# Side-chain choices in a minibinder against YbeY

The starting design was a helical minibinder of 65 residues, modelled against the bacterial endoribonuclease YbeY.

Target sequence: MSLSITKRTKKPLPRLSFESMKNKVLGKKYNLSLVFSGDTLMKRLNKKYRKKDYAPNVLSFPIDKEEGEIFISTSVAERESKKFAMSYKSFIGYLFIHGMLHLKGHRHGSKMNRMERELLKSFRLS

Starting binder sequence: MEDLANMSPARRREAVKRLVRKLRKKIRAAGDPGSEELWAMLFILLEALQDGDYEAVAPLFEALQ

This is the structural model for those sequences.
């Protein structure tokens, strides 16, 4: 299986087509590990190893040309979704897309924002 | 015991990729709750691959052999 999902949180995962989204953005051959965690684990990891004292909503790590890992904090995502007037489901979809575009080497900017909007629309998450 | 500092950059990167995959398997095999220590080690390895800076990896590399 080219997508592995690990759930490290008790919060229910939204019903998203994670594999379809991953195949659309990264291709079927890309091996992706997707981890859903609480903000406590993400904050501790940032504090201990990155010298930061806040919980990010998504972290992306390329491992190889067609291999990577994405971490999403479900609790941070739920809180942040309200700030953006998005449902929890749509915001998790956004974070996943965002993380995958970073794995492809895209950086923040108008091009990446446009790609995010187009992908959200195609998966009916806008 | 092979020292990370004596490896070529290409060999060092490959050795760390193997550790990432090994550690990921350990985390999955441990199930819920997995060790926060294992996750912290994974983060260090992932950051090193991203940044190309293996200073923090050296003690982990020996521990995880």
């Amino acid at each position: 299986m080219s997508l592995s999902i690990t759930k490290r949180t008790k919060k229910p995962l939204p019903r998203l087509s994670f594999e379809s989204m991953k195949n659309k953005v990264l291709g079927k051959k890309y091996n992706l590990s997707l981890v859903f965690s609480g903000d406590t684990l993400m904050k501790r990891l940032n504090k201990k190893y990155r010298k930061k004292d806040y919980a990010p909503n998504v972290l992306s790590f390329p491992i190889d040309k067609e291999e990577g890992e994405i971490f999403i904090s479900t609790s941070v995502a739920e809180r942040e979704s309200k700030k953006f007037a998005m449902s929890y489901k749509s915001f998790i979809g956004y974070l996943f897309i965002h993380g995958m575009l970073h794995l492809k080497g895209h950086r923040h900017g108008s091009k990446m924002n446009r790609m995010e909007r187009e992908l959200l629309k195609s998966f009916r998450l806008s | 015991m092979e020292d990370l500092a004596n490896m070529s950059p290409a060999r060092r990167r490959e050795a760390v990729k193997r550790l990432v995959r090994k550690l990921r398997k350990k985390i999955r095999a441990a199930g819920d709750p997995g060790s926060e220590e294992l996750w912290a080690m994974l983060f260090i390895l992932l950051e090193a691959l991203q940044d190309g800076d293996y200073e923090a990896v050296a003690p982990l590399f020996e521990a995880l052999q």

All structures and binding effects were computed rather than measured, and they may be mistaken.

The binder's second helix lay across a largely hydrophobic surface. Its Trp39 rested against target Thr6, Arg8, Val35, Leu41 and Phe71, its Phe43 against target Leu45, Leu59 and Phe61, and its Leu46 against target Phe61, Ile63, Glu69 and Phe71. The binder's first helix presented Lys17, Arg21 and Arg24 to an acidic patch formed by target Asp64, Glu67 and Glu69.

Each design carried a mutation in the binder and was compared with the parent sequence, meaning the best design up to that point.

## 1. Trp39 to Arg

Predicted binding after mutation of Trp39 to Arg was far weaker. The indole had covered target Val35, Leu41 and Phe71 beside Thr6 and Arg8, and without it the binder could not be placed reliably. Arginine probably covered this nonpolar surface poorly while bringing a like charge near target Arg8. Trp39 was kept.

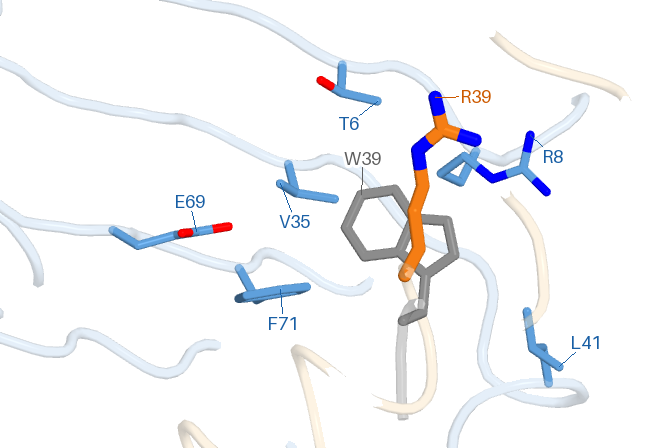
Binder Trp39 (gray) to Arg (orange), with target Thr6, Arg8, Val35, Leu41, Glu69 and Phe71 in blue. In every panel, a dashed line is a polar contact in that particular model; the text goes by what most predictions agree on, which may be fewer bonds.

## 2. Lys17 to Met

The Lys17 to Met form was predicted to grip the target less tightly. Lysine had lain along target Ile63 and Asp64, forming a salt bridge with the latter. The mutant's position was uncertain, but methionine preserves a long, flexible chain, which pointed to the lost charge as the cause. Lys17 stayed.

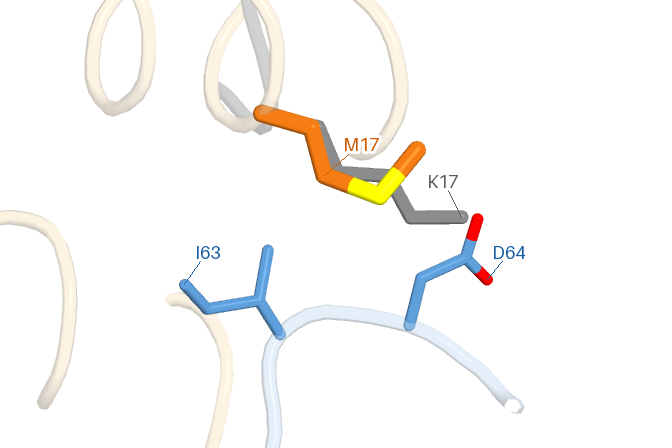
Lys17 to Met, beside target Ile63 and Asp64.

## 3. Leu46 to Phe

Changing Leu46 to Phe was expected to make binding much weaker. Leucine had nestled among target Phe61, Ile63, Glu69 and Phe71, whereas the mutant gave no dependable complex. Both side chains are hydrophobic, so the larger, rigid ring was presumably a poor fit. The mutation was dropped.

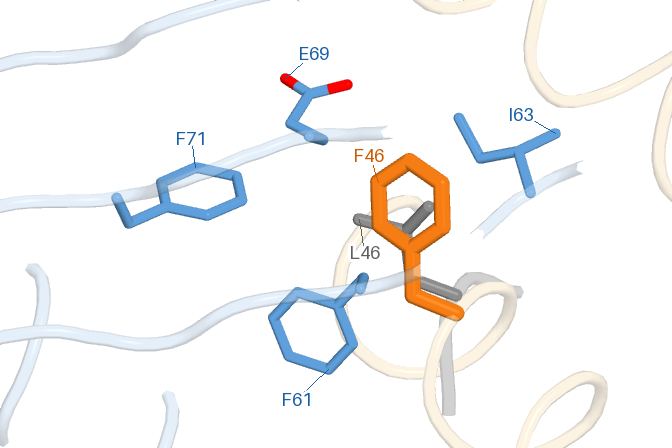
Leu46 to Phe, overlaid on the parent's pose, with target Phe61, Ile63, Glu69 and Phe71.

## 4. Leu42 to Phe

The Leu42 to Phe variant was predicted to be about as good a binder as the parent sequence. Leucine had only grazed target Glu69 and Phe71, and phenylalanine settled against both. There was apparently room for a ring, but the added contact brought no clear benefit, and Leu42 remained.

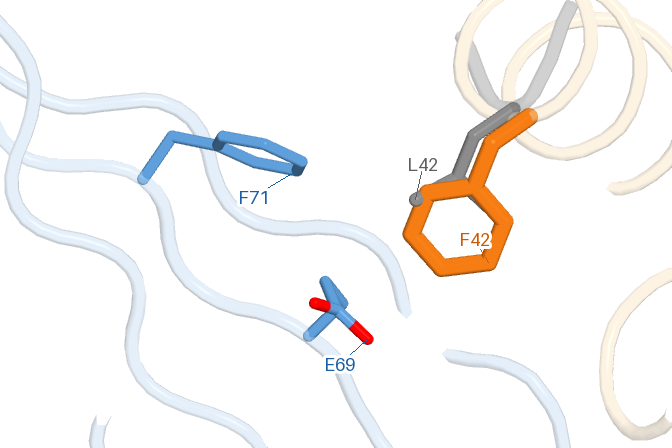
Leu42 to Phe, next to target Glu69 and Phe71.

## 5. Leu42 to Lys

Following mutation of Leu42 to Lys, computed affinity decreased. Lysine could in principle have paired with target Glu69, but no trustworthy arrangement emerged. A charge beside target Phe71 may have cost more in lost hydration than pairing could repay. The parent sequence was retained.

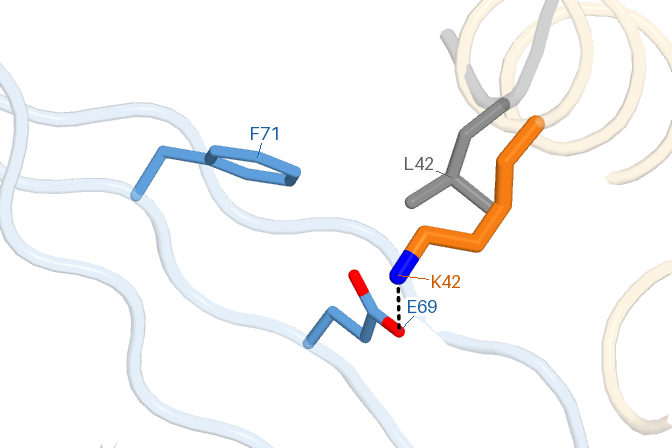
Leu42 to Lys, with target Glu69 and Phe71.

## 6. Leu46 to Trp

Mutating Leu46 to Trp was predicted to be severely detrimental to binding. Leucine's seat between target Phe61, Ile63 and Phe71 gave way to an ill-defined interface. As with phenylalanine, a bulky ring probably kept the helix from lying close to the target. Leu46 was kept.

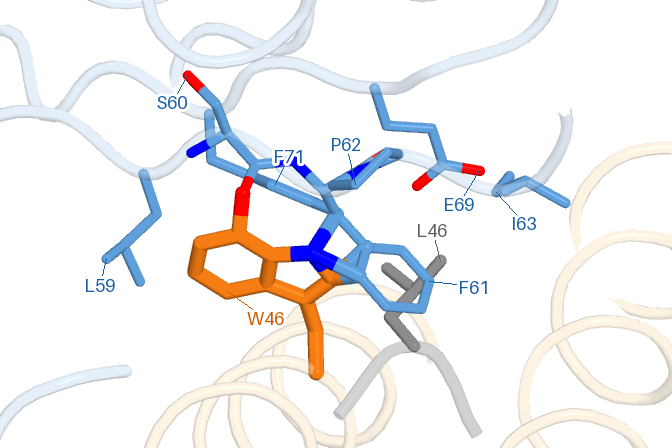
Leu46 to Trp, among target Leu59, Ser60, Phe61, Pro62, Ile63, Glu69 and Phe71.

## 7. Glu36 to Asn

Modelled binding after mutation of Glu36 to Asn was about the same. Glutamate had brushed target Leu41 and Arg44, while asparagine formed a hydrogen bond to target Arg8. Such a bond competes with water, which may explain why it added so little. The mutation was not carried forward.

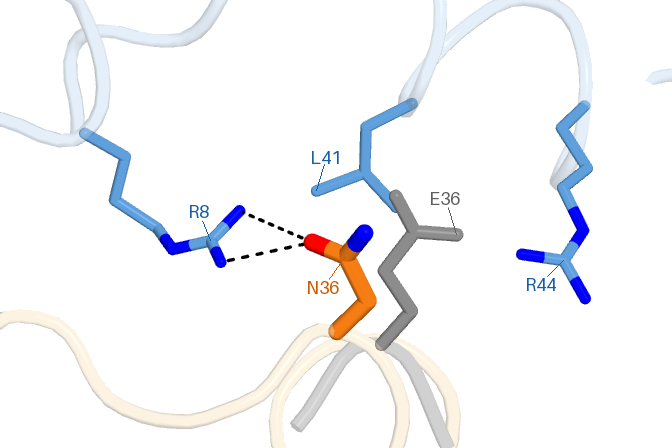
Glu36 to Asn, near target Arg8, Leu41 and Arg44.

## 8. Leu42 to Asp

The Leu42 to Asp form had a weaker predicted hold on the target. Where leucine had lightly touched target Glu69 and Phe71, aspartate's contacts could not be established. Repulsion from Glu69 was plausible, but lysine had also lost ground, suggesting that this position disfavored either charge. Leucine stayed.

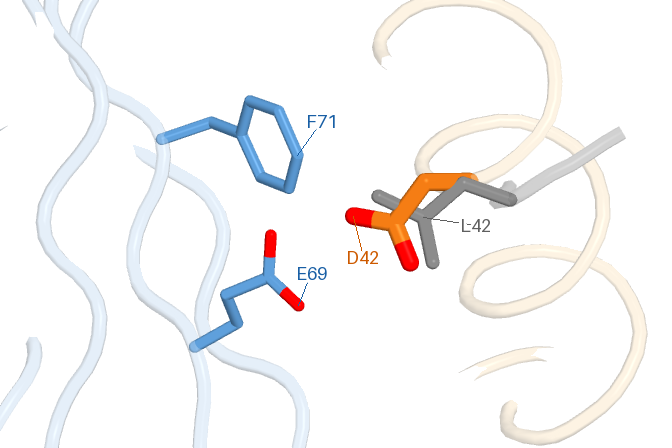
Leu42 to Asp, beside target Glu69 and Phe71.

## 9. Leu46 to Val

Changing Leu46 to Val was expected to weaken binding, though less drastically than the aromatic replacements had. The complex was again poorly defined. Valine is shorter and less suited to a helix, so it may have failed to reach across target Phe61, Ile63 and Phe71 as leucine did. It was set aside.

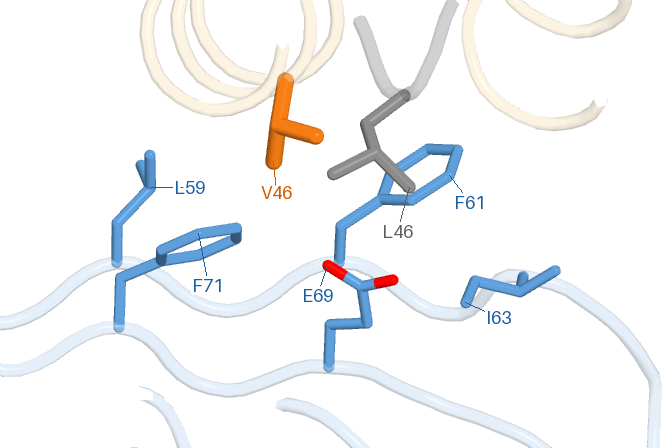
Leu46 to Val, with target Leu59, Phe61, Ile63, Glu69 and Phe71.

## 10. Arg21 to Lys

The Arg21 to Lys variant was computed to be a worse binder than the parent sequence. Arginine had formed salt bridges with target Asp64 and Glu67, and the lysine mutant found no convincing placement. Since the charge was unchanged, the hydrogen-bonding geometry of arginine's flat guanidinium group probably mattered. Arg21 was retained.

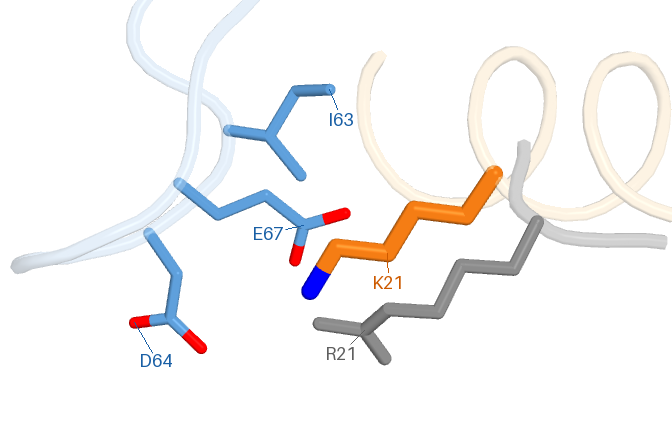
Arg21 to Lys, near target Ile63, Asp64 and Glu67.

## 11. Arg21 to His

Following mutation of Arg21 to His, predicted affinity was roughly maintained. The salt bridges disappeared, but histidine lay against target Glu67 and hydrogen-bonded to it, while binder Gln50 gained a hydrogen bond to target Arg50. These contacts may have compensated, again suggesting that charge alone did not govern this position. The parent sequence was unchanged.

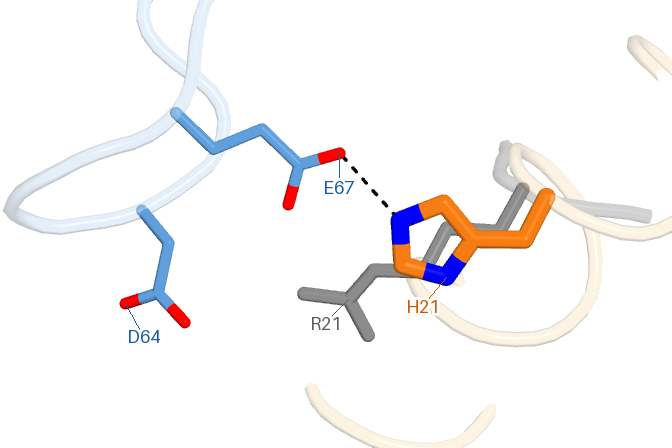
Arg21 to His, with target Asp64 and Glu67.

## 12. Arg24 to Tyr

Mutating Arg24 to Tyr was predicted to be detrimental to binding. Arginine had paired with the carboxylates of target Glu67 and Glu69, and the mutant could not be positioned with confidence. A neutral ring cannot make those salt bridges, which likely accounted for the loss. Arg24 remained.

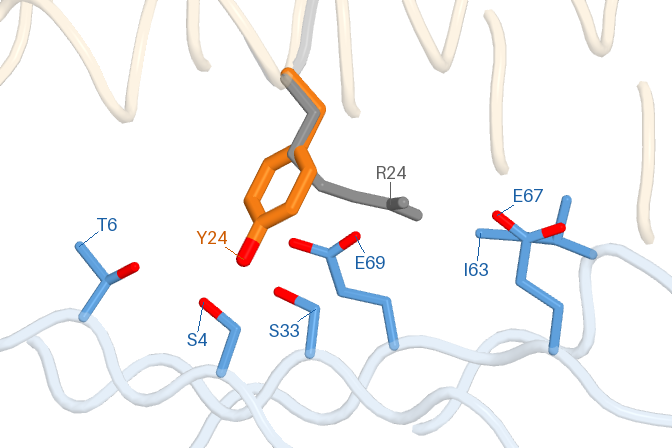
Arg24 to Tyr, overlaid on the parent's pose, with target Ser4, Thr6, Ser33, Ile63, Glu67 and Glu69.

## 13. Ala10 to Pro

Computed binding after mutation of Ala10 to Pro was essentially the same. Neither residue made lasting contact with the target. Proline often disrupts helices, but it was probably tolerated here because it lay near the start of one. Alanine was kept.

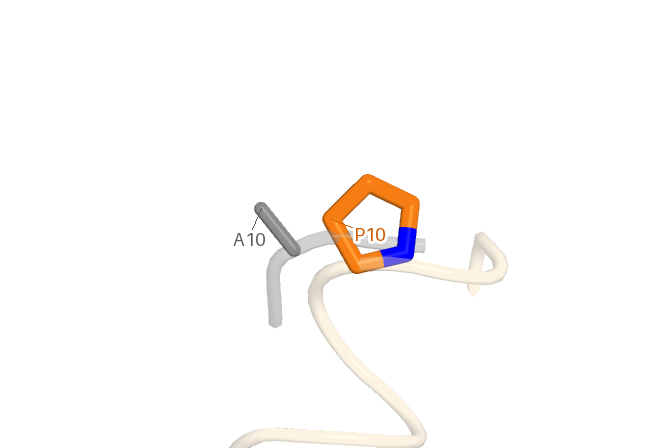
Ala10 to Pro, with no target residue near enough to be shown.

## 14. Glu47 to Gln

The Glu47 to Gln form was predicted to grip the target more tightly. Glutamate had formed a salt bridge with target Arg50. Glutamine hydrogen-bonded to that arginine instead, and also rested against both it and target Phe61. A neutral amide is easier to withdraw from water, which may have favored it beside the aromatic ring. This design became the parent sequence.

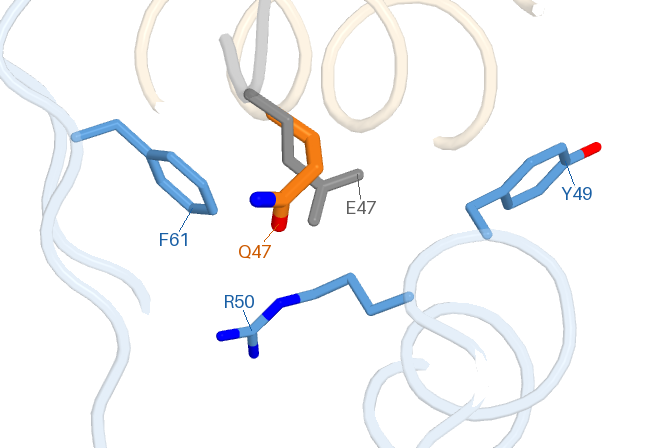
Glu47 to Gln, beside target Tyr49, Arg50 and Phe61.

## 15. Leu46 to Tyr

Adding the Leu46 to Tyr mutation was expected to make binding far weaker. No reliable interface replaced leucine's contacts with target Phe61, Ile63, Glu69 and Phe71. Tyrosine thus behaved like the other aromatics, strengthening the inference that space here was limited. The mutation was discarded.

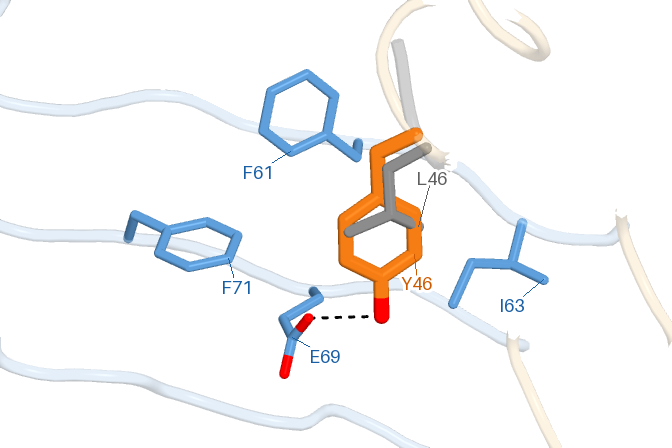
Leu46 to Tyr, among target Phe61, Ile63, Glu69 and Phe71.

## 16. Ala40 to Phe

The Ala40 to Phe variant was predicted to be a better binder than the parent sequence. Alanine had scarcely reached target Leu45, whereas phenylalanine spread over Leu41, Arg44 and Lys48 on the same target helix.

Other contacts shifted too. Binder Glu37 gained a salt bridge to target Arg44, and binder Phe43 exchanged target Leu59 for Leu41. Packing was lost between binder Val20 and target Ile63, and between binder Gln47 and target Arg50. Fuller coverage of the target helix probably outweighed these losses. Phe40 joined Gln47 in the parent sequence.

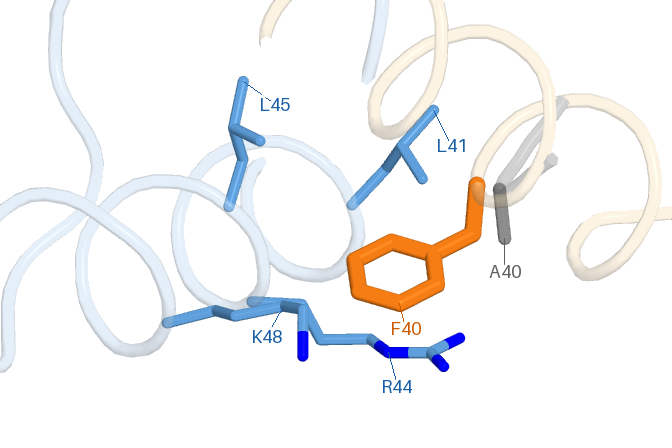
Ala40 to Phe, with target Leu41, Arg44, Leu45 and Lys48.

## 17. Gln50 to Lys

Following mutation of Gln50 to Lys, modelled affinity held about level. Lysine preserved the hydrogen bond to the backbone of target Ser60 and added contact with target Phe61, but placed its positive charge near target Arg50. The effects may have cancelled, and Gln50 stayed.

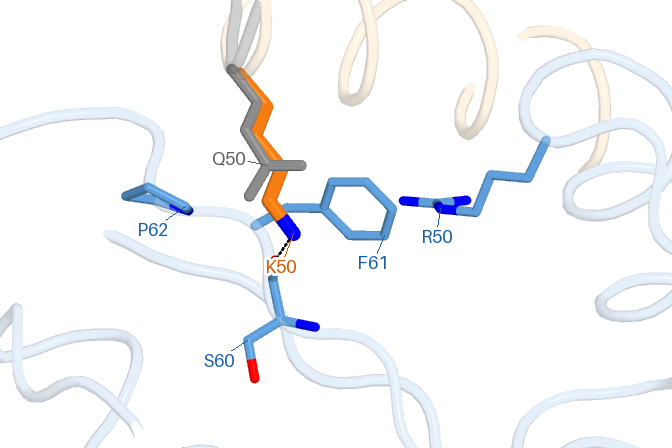
Binder Gln50 to Lys, near target Arg50, Ser60, Phe61 and Pro62.

## 18. Phe43 to Met

Mutating Phe43 to Met was predicted to be highly beneficial for binding. Both side chains touched target Leu41, Leu45, Phe61 and Phe71, so the partners alone did not explain the gain. Flexible methionine may have fitted among them more comfortably than a rigid ring, and neighboring binder Phe40 moved from target Lys48 onto Leu45. Met43 was carried forward.

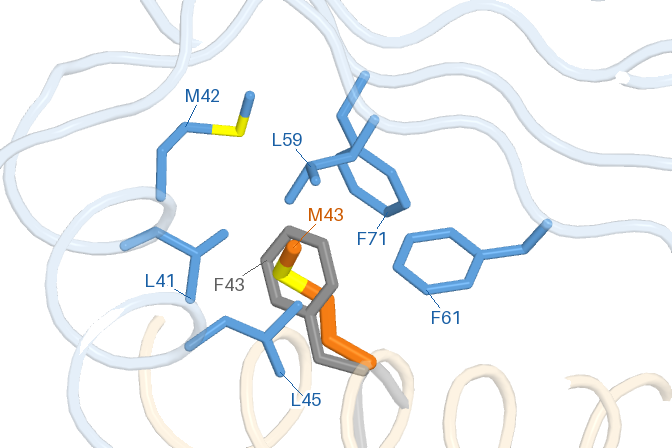
Phe43 to Met, among target Leu41, Met42, Leu45, Leu59, Phe61 and Phe71.

## 19. Val57 to Gln

Predicted binding after mutation of Val57 to Gln was weaker. This position, in the binder's third helix, made no persistent target contact in either form, so the interface offered no explanation. A polar residue may have disturbed the binder's own packing. Val57 was kept.

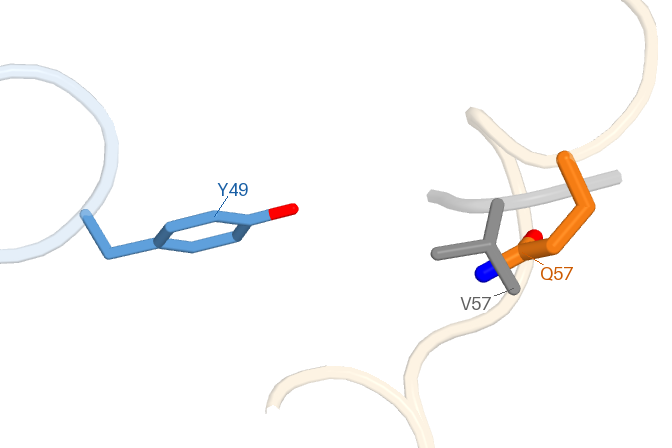
Val57 to Gln, with target Tyr49.

## The final design

The best design combined Ala40 to Phe, Phe43 to Met and Glu47 to Gln. It was predicted to bind far better than the starting design, and its interface was modelled with confidence.

Final binder sequence: MEDLANMSPARRREAVKRLVRKLRKKIRAAGDPGSEELWFMLMILLQALQDGDYEAVAPLFEALQ

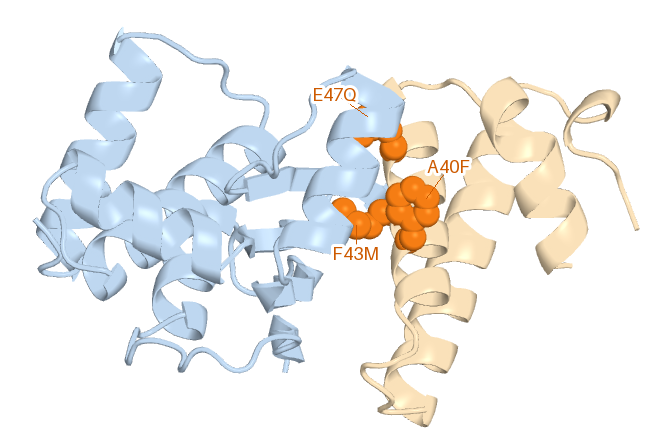
The final complex, with the target in pale blue, the binder in pale orange, and binder Phe40, Met43 and Gln47 as orange spheres.

## What YbeY asked of a binder

The predictions favored a closely fitted hydrophobic face on the binder's second helix. Trp39 supplied a broad ring over target Val35, Leu41 and Phe71, and binder Phe40 covered target Leu41, Arg44 and Leu45. Binder position 43 did better with flexible methionine, while position 46 called for the size and shape of leucine. At position 47, neutral glutamine was preferred to glutamate. In the final model it lay against target Tyr49 and Phe61, without its earlier hydrogen bond to target Arg50.

On the first helix, the predictions favored keeping Lys17, Arg21 and Arg24 opposite target Asp64, Glu67 and Glu69, although histidine was an acceptable substitute at 21. The mutations tried at binder positions 10, 36 and 50 made little difference.

The binder changes most strongly disfavored were aromatic rings at 46 and arginine at 39. The predictions also argued against valine at 46, either charge at 42, lysine at 21, glutamine at 57, and the uncharged replacements tried at 17 and 24.